Researcher: The target is a putative PIN family toxin component of a toxin-antitoxin system from Chloroflexota.

Target sequence: MPKSNSPEQVSGPRVVIDTNLFVRGLLKGAVTTPLMQAWKGQRLSLVTSEELLAELFEVLARPKFRRYFTRADIHELSELIYERAEIIYPTTRVALCRDPKDDIFLEVAIAGQVAYLITGDDDLKADDALKAKMHIEYGFEIIGVPEFLKLLGQLEAE

Starting minibinder: MKKLEKELEKARKDYEKSMKKQEEIQKKAEKNRGFFPALNRFFAHQYKVIELHYELEIEEIKEKAQ

Structure prediction before any mutation:
């Protein structure tokens, strides 16, 4: 079997991370900090879109978060996203979620051909029919952070 | 008051420095990924966030000085 010298190998699984988890990670929440470290360490491949990024930056601009997110934090995040994230442009809309605002995560996951949609949203995690549909039709799992990190560790051990 | 004016001037300079830094990041992104319209919209949101932080800082300085 040929040895690989290619730097293109070794990307971790392709994932979408919901906006609220991103915000909690930037606030250095205990549950989300390991997820952000995995992204910064290239143990996963972040897939996002302009629409998701606009939502994230709209949230970060809210006055109640100003003391937690400095302009330096915005600069660092911008660099990480541009250097480390895949930005895609979904062309197909869906209407599958109870909260229509969550449909964008599915649209990006489908168009980006991701392995996981990582979310803290109990409605998405508890929707067994939606989870089965996404798995069967598009091959991705809707999953919470602790379960994803466990799977990530298992994948890396293989 | 001279104190108020100095605080407002520092805030303006910090804002200008931050905007210049973000412009440098955008130029780097364009060099590495090329130009396309969605990239411009992406950075437009980032500039808006920096501006809103500046506006809030100005309001706080003025409120404290009364």
């Amino acid at each position: 079997m040929p040895k690989s010298n290619s730097p293109e190998q070794v990307s971790g699984p392709r994932v979408v991370i919901d906006t609220n988890l991103f915000v909690r990670g930037l606030l250095k929440g205990a549950v989300t900090t390991p997820l952000m470290q995995a992204w910064k360490g290239q143990r996963l491949s972040l897939v996002t879109s302009e629409e998701l990024l606009a939502e994230l930056f709209e949230v970060l601009a809210r006055p109640k978060f100003r003391r937690y997110f400095t302009r330096a934090d915005i600069h660092e995040l911008s660099e990480l996203i541009y250097e480390r994230a895949e930005i895609i442009y979904p062309t197909t809309r869906v209407a599958l979620c109870r909260d229509p605002k969550d449909d964008i995560f599915l649209e990006v996951a489908i168009a980006g051909q991701v392995a996981y949609l990582i979310t803290g949203d109990d409605d998405l995690k508890a929707d067994d029919a939606l989870k089965a549909k996404m798995h069967i039709e598009y091959g991705f799992e809707i999953i919470g952070v602790p379960e994803f990190l466990k799977l990530l560790g298992q994948l890396e051990a293989e | 008051m001279k104190k108020l004016e100095k605080e407002l001037e520092k805030a303006r300079k910090d804002y200008e420095k931050s905007m210049k830094k973000q412009e440098e990041i955008q130029k780097k992104a364009e060099k590495n990924r090329g130009f396309f319209p969605a990239l411009n919209r992406f950075f437009a949101h980032q500039y808006k966030v920096i501006e809103l932080h500046y506006e809030l800082e100005i309001e706080e300085i003025k409120e404290k000085a009364q």

How does the binder sit?

Modeller: Every structure and binding outcome here is computed, not measured. Two binder helices lie against a mostly helical surface. The first follows target His75, Ser78, Glu79 and Tyr82. The second covers nonpolar target Leu53, Phe57, Ile74 and Ile81, with salt bridges to target Glu50 at one end and Arg66 and Arg71 at the other.

Researcher: The first round makes p.Tyr15Glu, p.Ala38Ile and p.Leu56Val. Tyr15 grazes target Arg71, Ala38 rests on target Tyr89, and Leu56 on target Pro63 and Arg66. Does predicted binding go down?

Modeller: Yes, it drops, and no reliable complex emerges. Isoleucine and valine branch near the backbone and may suit these helical sites poorly, but no change is tested alone.

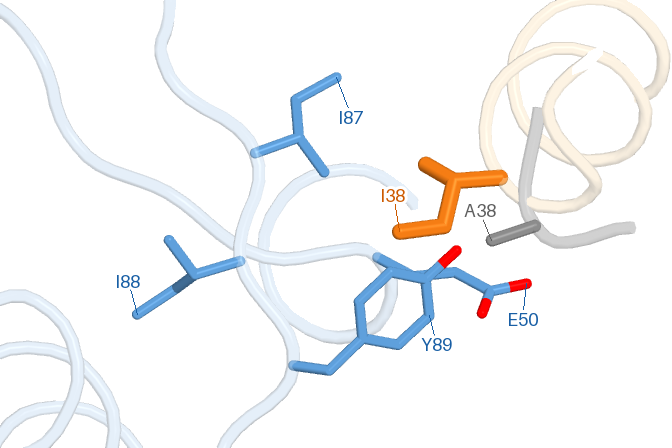
Binder p.Ala38Ile near target Glu50 and Tyr89, with the old side chain gray, the new one orange and target residues blue. Throughout, dashed lines are the polar contacts of just the one model drawn; the text goes by what most predictions agree on, which may be fewer bonds.

Researcher: Take p.Gln22Met, p.Arg33Ile and p.His53Asn. Gln22 hydrogen-bonds to target His75 and Ser78, Arg33 to the backbone of target Tyr82 and Ala85, and His53 leans on target Arg66. Would the complex be more or less stable?

Modeller: Much less stable in the prediction, with no dependable pose. Methionine and isoleucine cannot supply those side-chain hydrogen bonds, which may contribute.

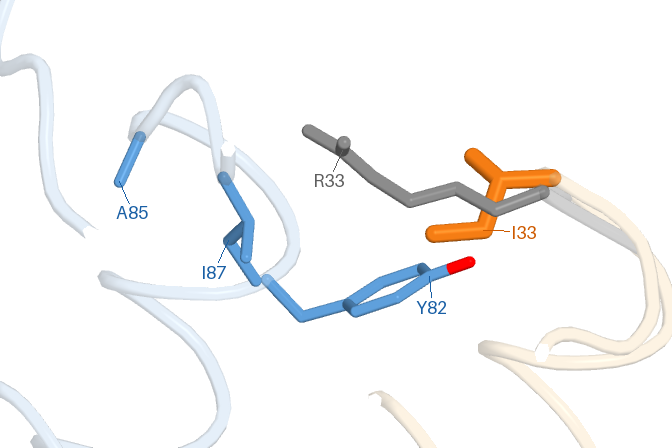
Binder p.Arg33Ile, overlaid on the earlier pose, near target Tyr82 and Ala85.

Researcher: Ala29 touches target Tyr82, Ala38 meets target Tyr89, and Glu57 pairs with target Arg71. What do p.Ala29Leu, p.Ala38Leu and p.Glu57Trp do to binding?

Modeller: Predicted binding becomes far weaker, and the placement is uncertain. The leucines may crowd spots that fit alanine, while tryptophan gives up the charge pair.

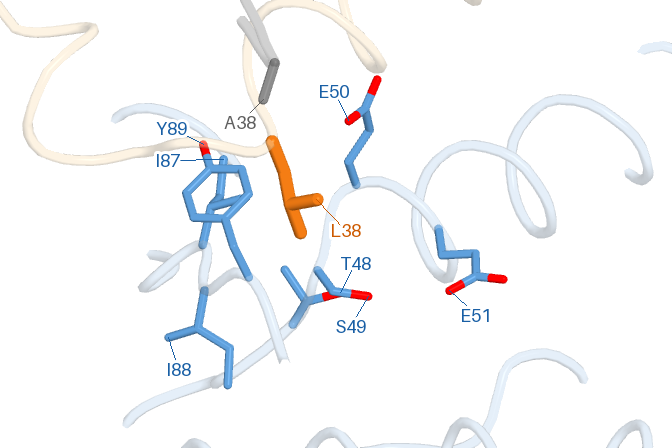
Binder p.Ala38Leu, overlaid on the earlier pose, near target Glu50, Ile87 and Tyr89.

Researcher: Consider p.Ile25Gly, p.Phe36Ile and p.Leu39Pro. Ile25 lies on target His75, Ser78 and Glu79, loop residue Phe36 on target Tyr89, and Leu39 has no regular partner. Which binds more tightly, variant or starting design?

Modeller: The starting design is predicted to, and the variant has no trustworthy pose. Glycine removes a packing side chain, and both it and proline could unsettle the helices.

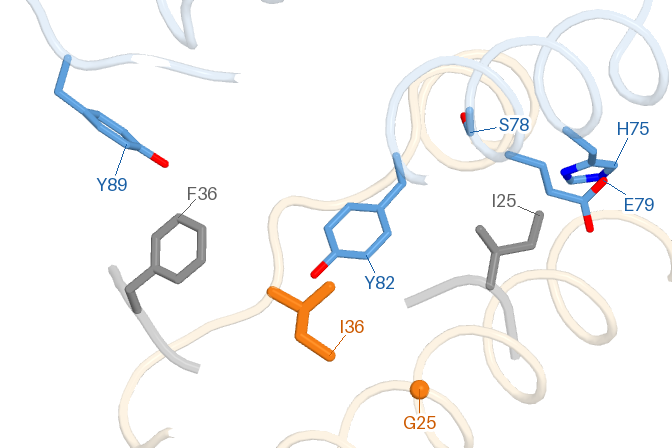
Binder p.Ile25Gly and p.Phe36Ile, overlaid on the earlier pose, near target His75, Glu79 and Tyr89.

Researcher: In the second helix, Phe42 contacts target Leu53, Phe57 and Ile81, and His45 contacts target Ala54. How does p.Phe42Tyr with p.His45Met rank against the start?

Modeller: The variant is predicted to bind more strongly and becomes the working design. Tyr42 keeps target Leu53 and Ile81, while Met45 spans target Ala54, Phe57 and Glu58. Flexible, nonpolar methionine plausibly fits this patch better than histidine, though the two changes share the credit.

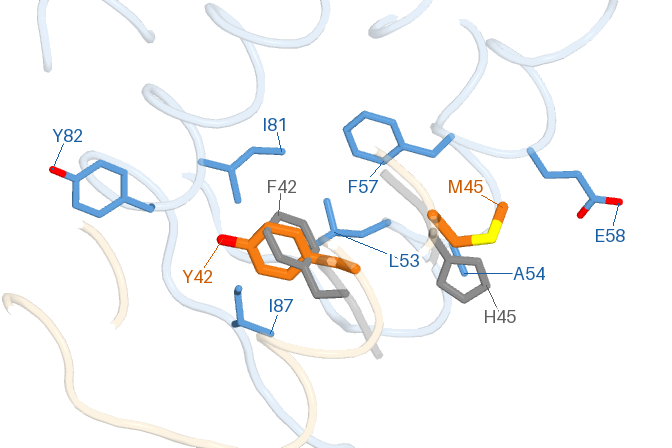
Binder p.Phe42Tyr and p.His45Met near target Leu53, Ala54, Phe57 and Ile81.

Researcher: In that design, Lys28 lies against target Tyr82, Ile50 against target Ile74, and Leu56 against target Pro63 and Arg66. If I introduce p.Lys28Arg, p.Ile50Leu and p.Leu56Ala, does binding go down?

Modeller: No, predicted binding rises sharply, and all three join the working design. Arg28 forms a salt bridge with target Glu79, Leu50 reaches both target Arg71 and Ile74, and Ala56 retains target Pro63. Elsewhere, Met45 gains target Glu50, while Gln46 gains target Ile74 but loses its hydrogen bond to Ser78. The charge pair and helix-friendly side chains may together seat the binder better.

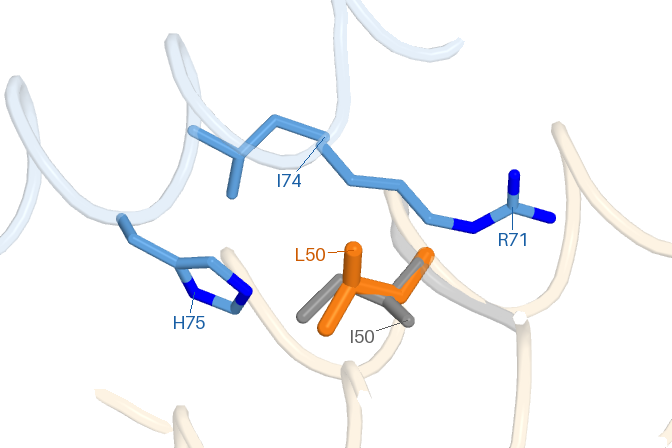
Binder p.Ile50Leu near target Arg71, Ile74 and His75.

Researcher: Lys6 makes no lasting target contact, Asp14 skims target Arg71, and Arg33 now just rests on target Tyr82. With p.Lys6Glu, p.Asp14Asn and p.Arg33Lys, is the complex more or less stable?

Modeller: Far less stable as modelled, without a convincing pose. Lysine keeps the charge but lacks arginine's flat end, which can suit an aromatic neighbour. Removing the negative charge near target Arg71 could also matter.

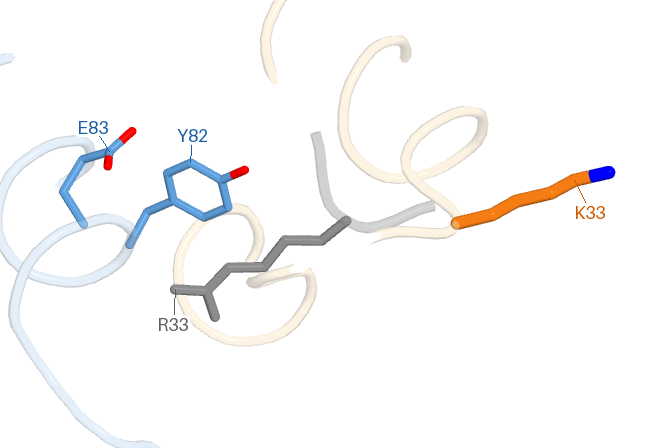
Binder p.Arg33Lys, overlaid on the earlier pose, near target Tyr82 and Glu83.

Researcher: Lys21 lies along target His75, and Gln46 touches target Phe57, Ile74 and Ser78. What follows from p.Lys21Arg with p.Gln46Ala?

Modeller: Predicted binding weakens. Arg21 adds a salt bridge to target Glu79, but Ala46 reaches only target Phe57, and Met45 loses target Glu50 and Leu53. Thinner central packing may outweigh the added charge pair.

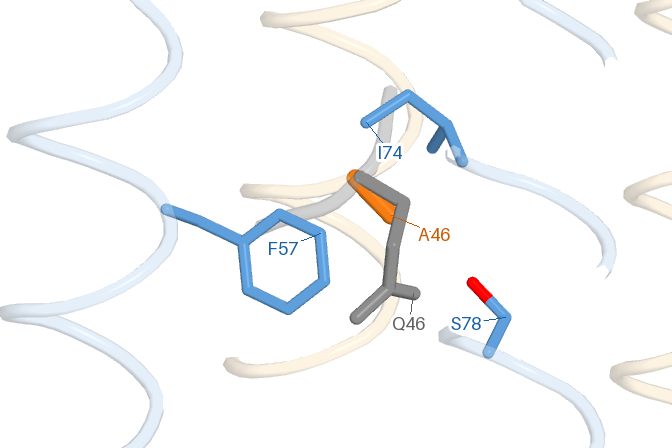
Binder p.Gln46Ala near target Phe57, Ile74 and Ser78.

Researcher: Now combine p.Lys21Arg, p.Gln22Met and p.Met45Trp. Lys21 contacts target His75, Gln22 hydrogen-bonds to target His75 and Ser78, and Met45 covers target Glu50, Leu53, Ala54 and Phe57. Which version binds more tightly?

Modeller: The working design, by a wide predicted margin. The variant finds no clear placement. Rigid tryptophan may not fit where methionine does, and Gln22's hydrogen bonds are forfeited too.

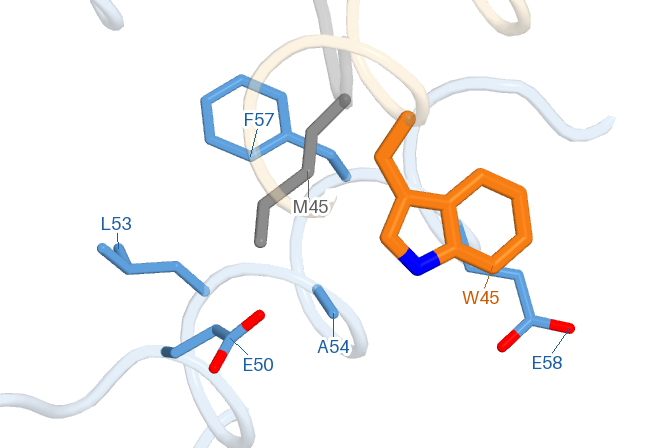
Binder p.Met45Trp near target Glu50, Leu53, Ala54 and Phe57.

Researcher: How does p.Asp14Asn with p.Lys21Arg rank? The old residues brush target Arg71 and rest on target His75, respectively.

Modeller: The working design is predicted to bind much more strongly, and the variant's pose is unreliable. Those modest contacts do not explain so large a loss.

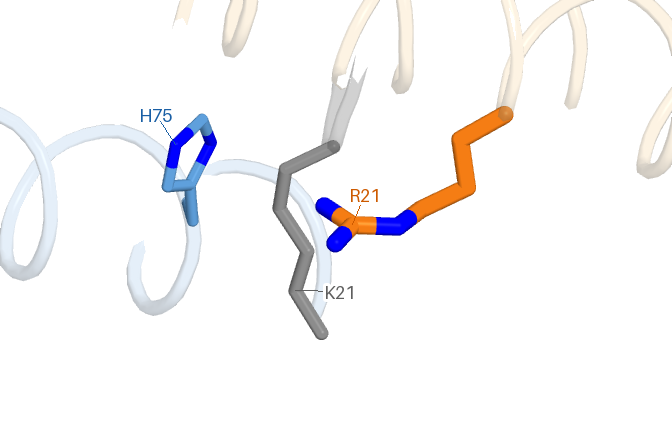
Binder p.Lys21Arg, overlaid on the earlier pose, beside target His75.

Researcher: Ser18 sits against target Arg71, and loop residue Phe35 has no consistent partner. Does binding fall with p.Ser18Gly and p.Phe35Tyr?

Modeller: No, it holds about steady in the prediction, and neither change is kept. Gly18's backbone hydrogen-bonds to target His75, Gln22 trades its hydrogen bond to that residue for packing, and Tyr35 stays unengaged. Neither original side chain seems essential.

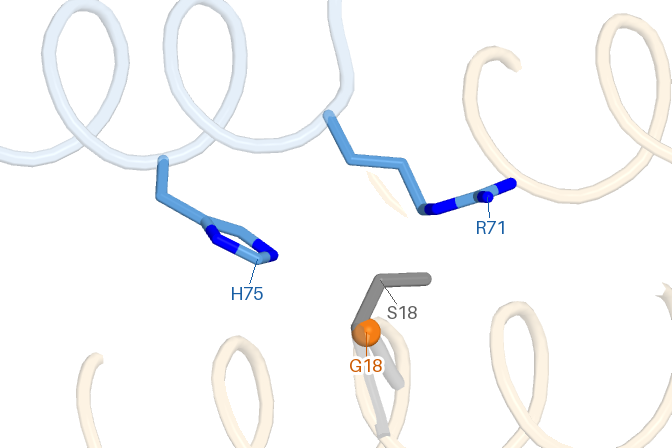
Binder p.Ser18Gly near target Arg71 and His75.

Researcher: Would p.Lys21Arg with p.Lys48Gly make the complex more or less stable? Lys21 contacts target His75, while Lys48 has no regular target contact.

Modeller: Much less stable, as computed. Arg21 still meets target His75 and Gly48 has no partner, though Met45 loses target Glu50. Contacts explain little here. Glycine may loosen the second helix, but every variant with Arg21 has also fared worse, so the cause stays open.

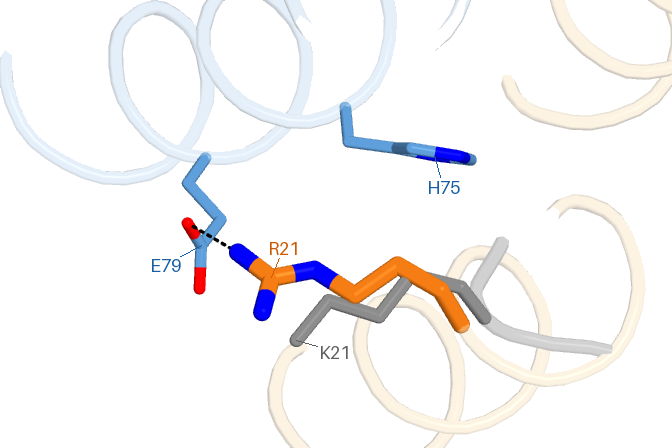
Binder p.Lys21Arg near target His75 and Glu79.

Researcher: Arg33 rests on target Tyr82, and Ala56 on target Pro63. What consequence do p.Arg33Ile and p.Ala56Phe have?

Modeller: Expected binding becomes far weaker, with no credible pose. Isoleucine may lack the reach to lie along the tyrosine, and phenylalanine may be too bulky beside the proline.

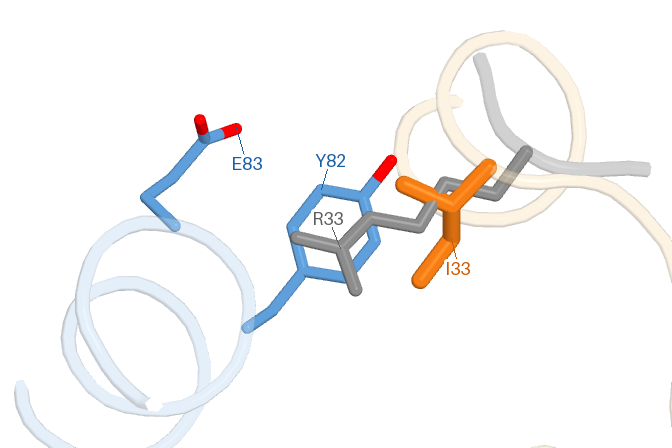
Binder p.Arg33Ile, overlaid on the earlier pose, near target Tyr82 and Glu83.

Researcher: Compare p.Lys21Leu plus p.Leu50Gln with the working design, where Lys21 touches target His75 and Leu50 touches target Arg71 and Ile74. Which binds more tightly?

Modeller: The prediction strongly favors the working design. Leu21 keeps target His75, but Gln50 loses target Arg71, and Gln46 loses target Ile74. Despite new hydrogen bonds elsewhere, a polar amide may be a poor substitute for leucine in this nonpolar spot.

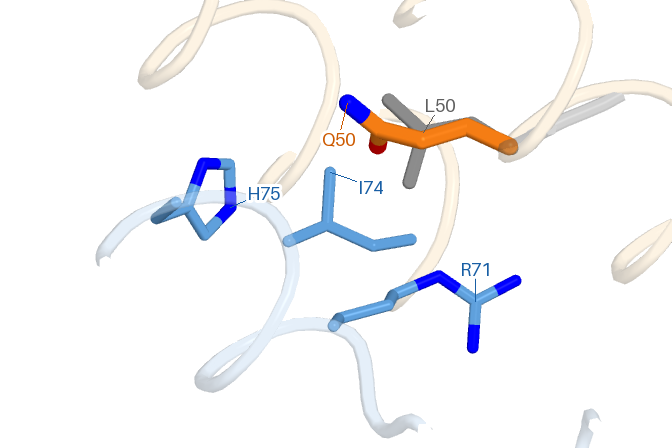
Binder p.Leu50Gln near target Arg71, Ile74 and His75.

Researcher: Ile25 lies on target His75 and Glu79, and Ala29 on target Tyr82. Tyr42 contacts target Leu53, Ser78 and Ile81 and hydrogen-bonds to Ser78's backbone. Where does a variant with p.Ile25Phe, p.Ala29Gly and p.Tyr42Gln rank?

Modeller: Far below the working design in predicted binding, with its placement unresolved. Losing the ring at 42 could leave the nonpolar patch underfilled, while the other changes may disturb the first helix's fit.

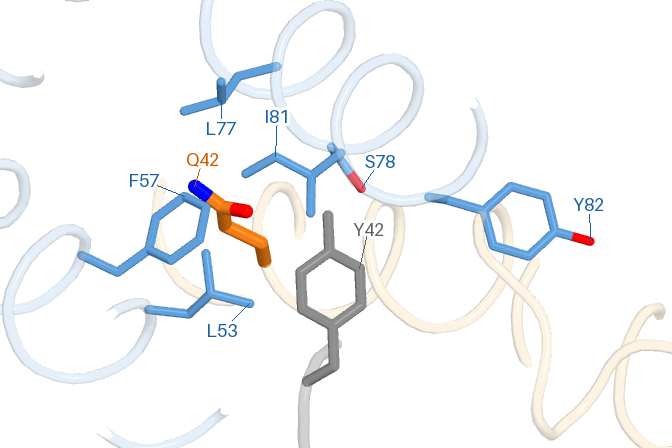
Binder p.Tyr42Gln, overlaid on the earlier pose, near target Leu53, Ser78 and Ile81.

Researcher: Lys21, Arg33 and Ala56 meet target His75, Tyr82 and Pro63, respectively. Does binding go down with p.Lys21Asn, p.Arg33Gly and p.Ala56Gln?

Modeller: Yes, it is predicted to drop steeply, and no firm pose appears. Asparagine and glycine shorten two packing side chains and favor helices less, which may contribute.

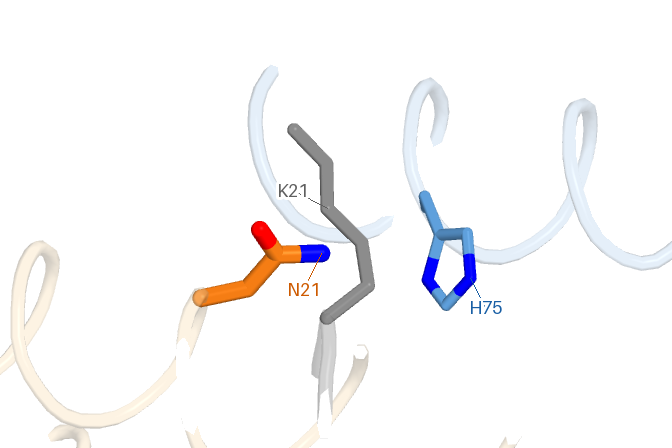
Binder p.Lys21Asn, overlaid on the earlier pose, beside target His75.

Researcher: Tyr15 and Tyr54 each only graze target Arg71. Would p.Tyr15Glu with p.Tyr54Asn leave the complex more or less stable?

Modeller: Much less stable in the model, with no reliable pose. Such light contacts cannot account for that. The rings may instead help hold the binder's helices together.

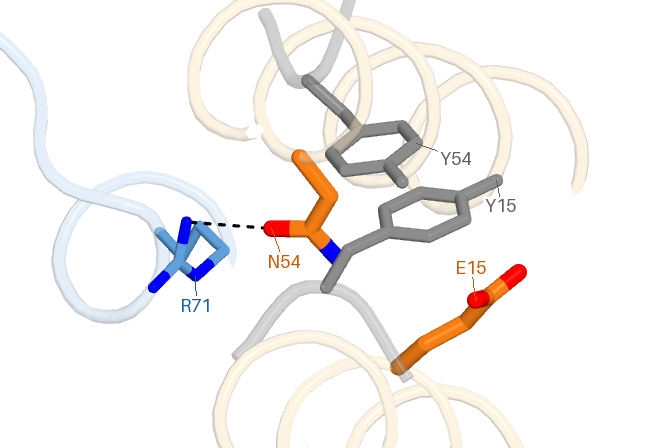
Binder p.Tyr54Asn and p.Tyr15Glu near target Arg71.

Researcher: Which design is best overall?

Modeller: The one carrying p.Lys28Arg, p.Phe42Tyr, p.His45Met, p.Ile50Leu and p.Leu56Ala. It is predicted to bind far better than the start, with a confidently modelled interface.

Final sequence: MKKLEKELEKARKDYEKSMKKQEEIQKRAEKNRGFFPALNRYFAMQYKVLELHYEAEIEEIKEKAQ

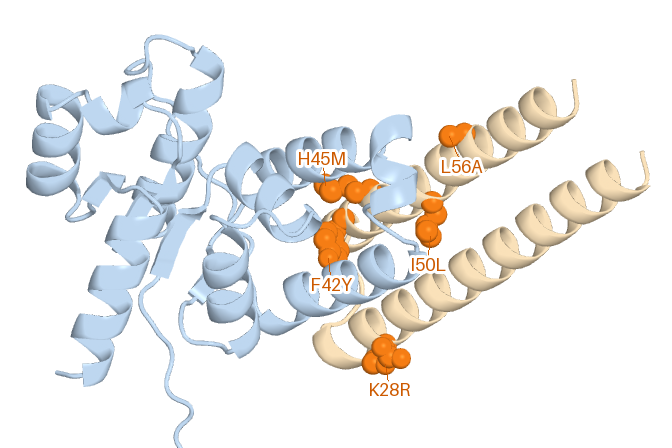
The final complex, with the target pale blue, the binder pale orange and side chains that differ from the start as orange spheres.

Researcher: What does this target want from a binder?

Modeller: The predictions favor a well-filled centre over target Leu53, Phe57, Ile74 and Ile81: aromatic Tyr42, flexible Met45, Gln46 with its reach, and nonpolar Val49 and Leu50. Along the first helix, they favor Lys21 and Ile25 against target His75, hydrogen bonds from Gln22, and Arg33 against target Tyr82. Small alanines suit 29, 38 and 56.

Complementary charges surround this centre: Arg28 to target Glu79, Arg41 to target Glu50, Glu57 to target Arg71, and Glu60 to target Arg66 and Arg67.

The predictions discourage bulk at the alanine sites, shrinking central side chains or making the nonpolar ones polar, and replacing Tyr15 and Tyr54. Helical glycine or proline looks risky, although Gly18 is tolerated. Because the changes always come in groups, each single-position preference remains an inference.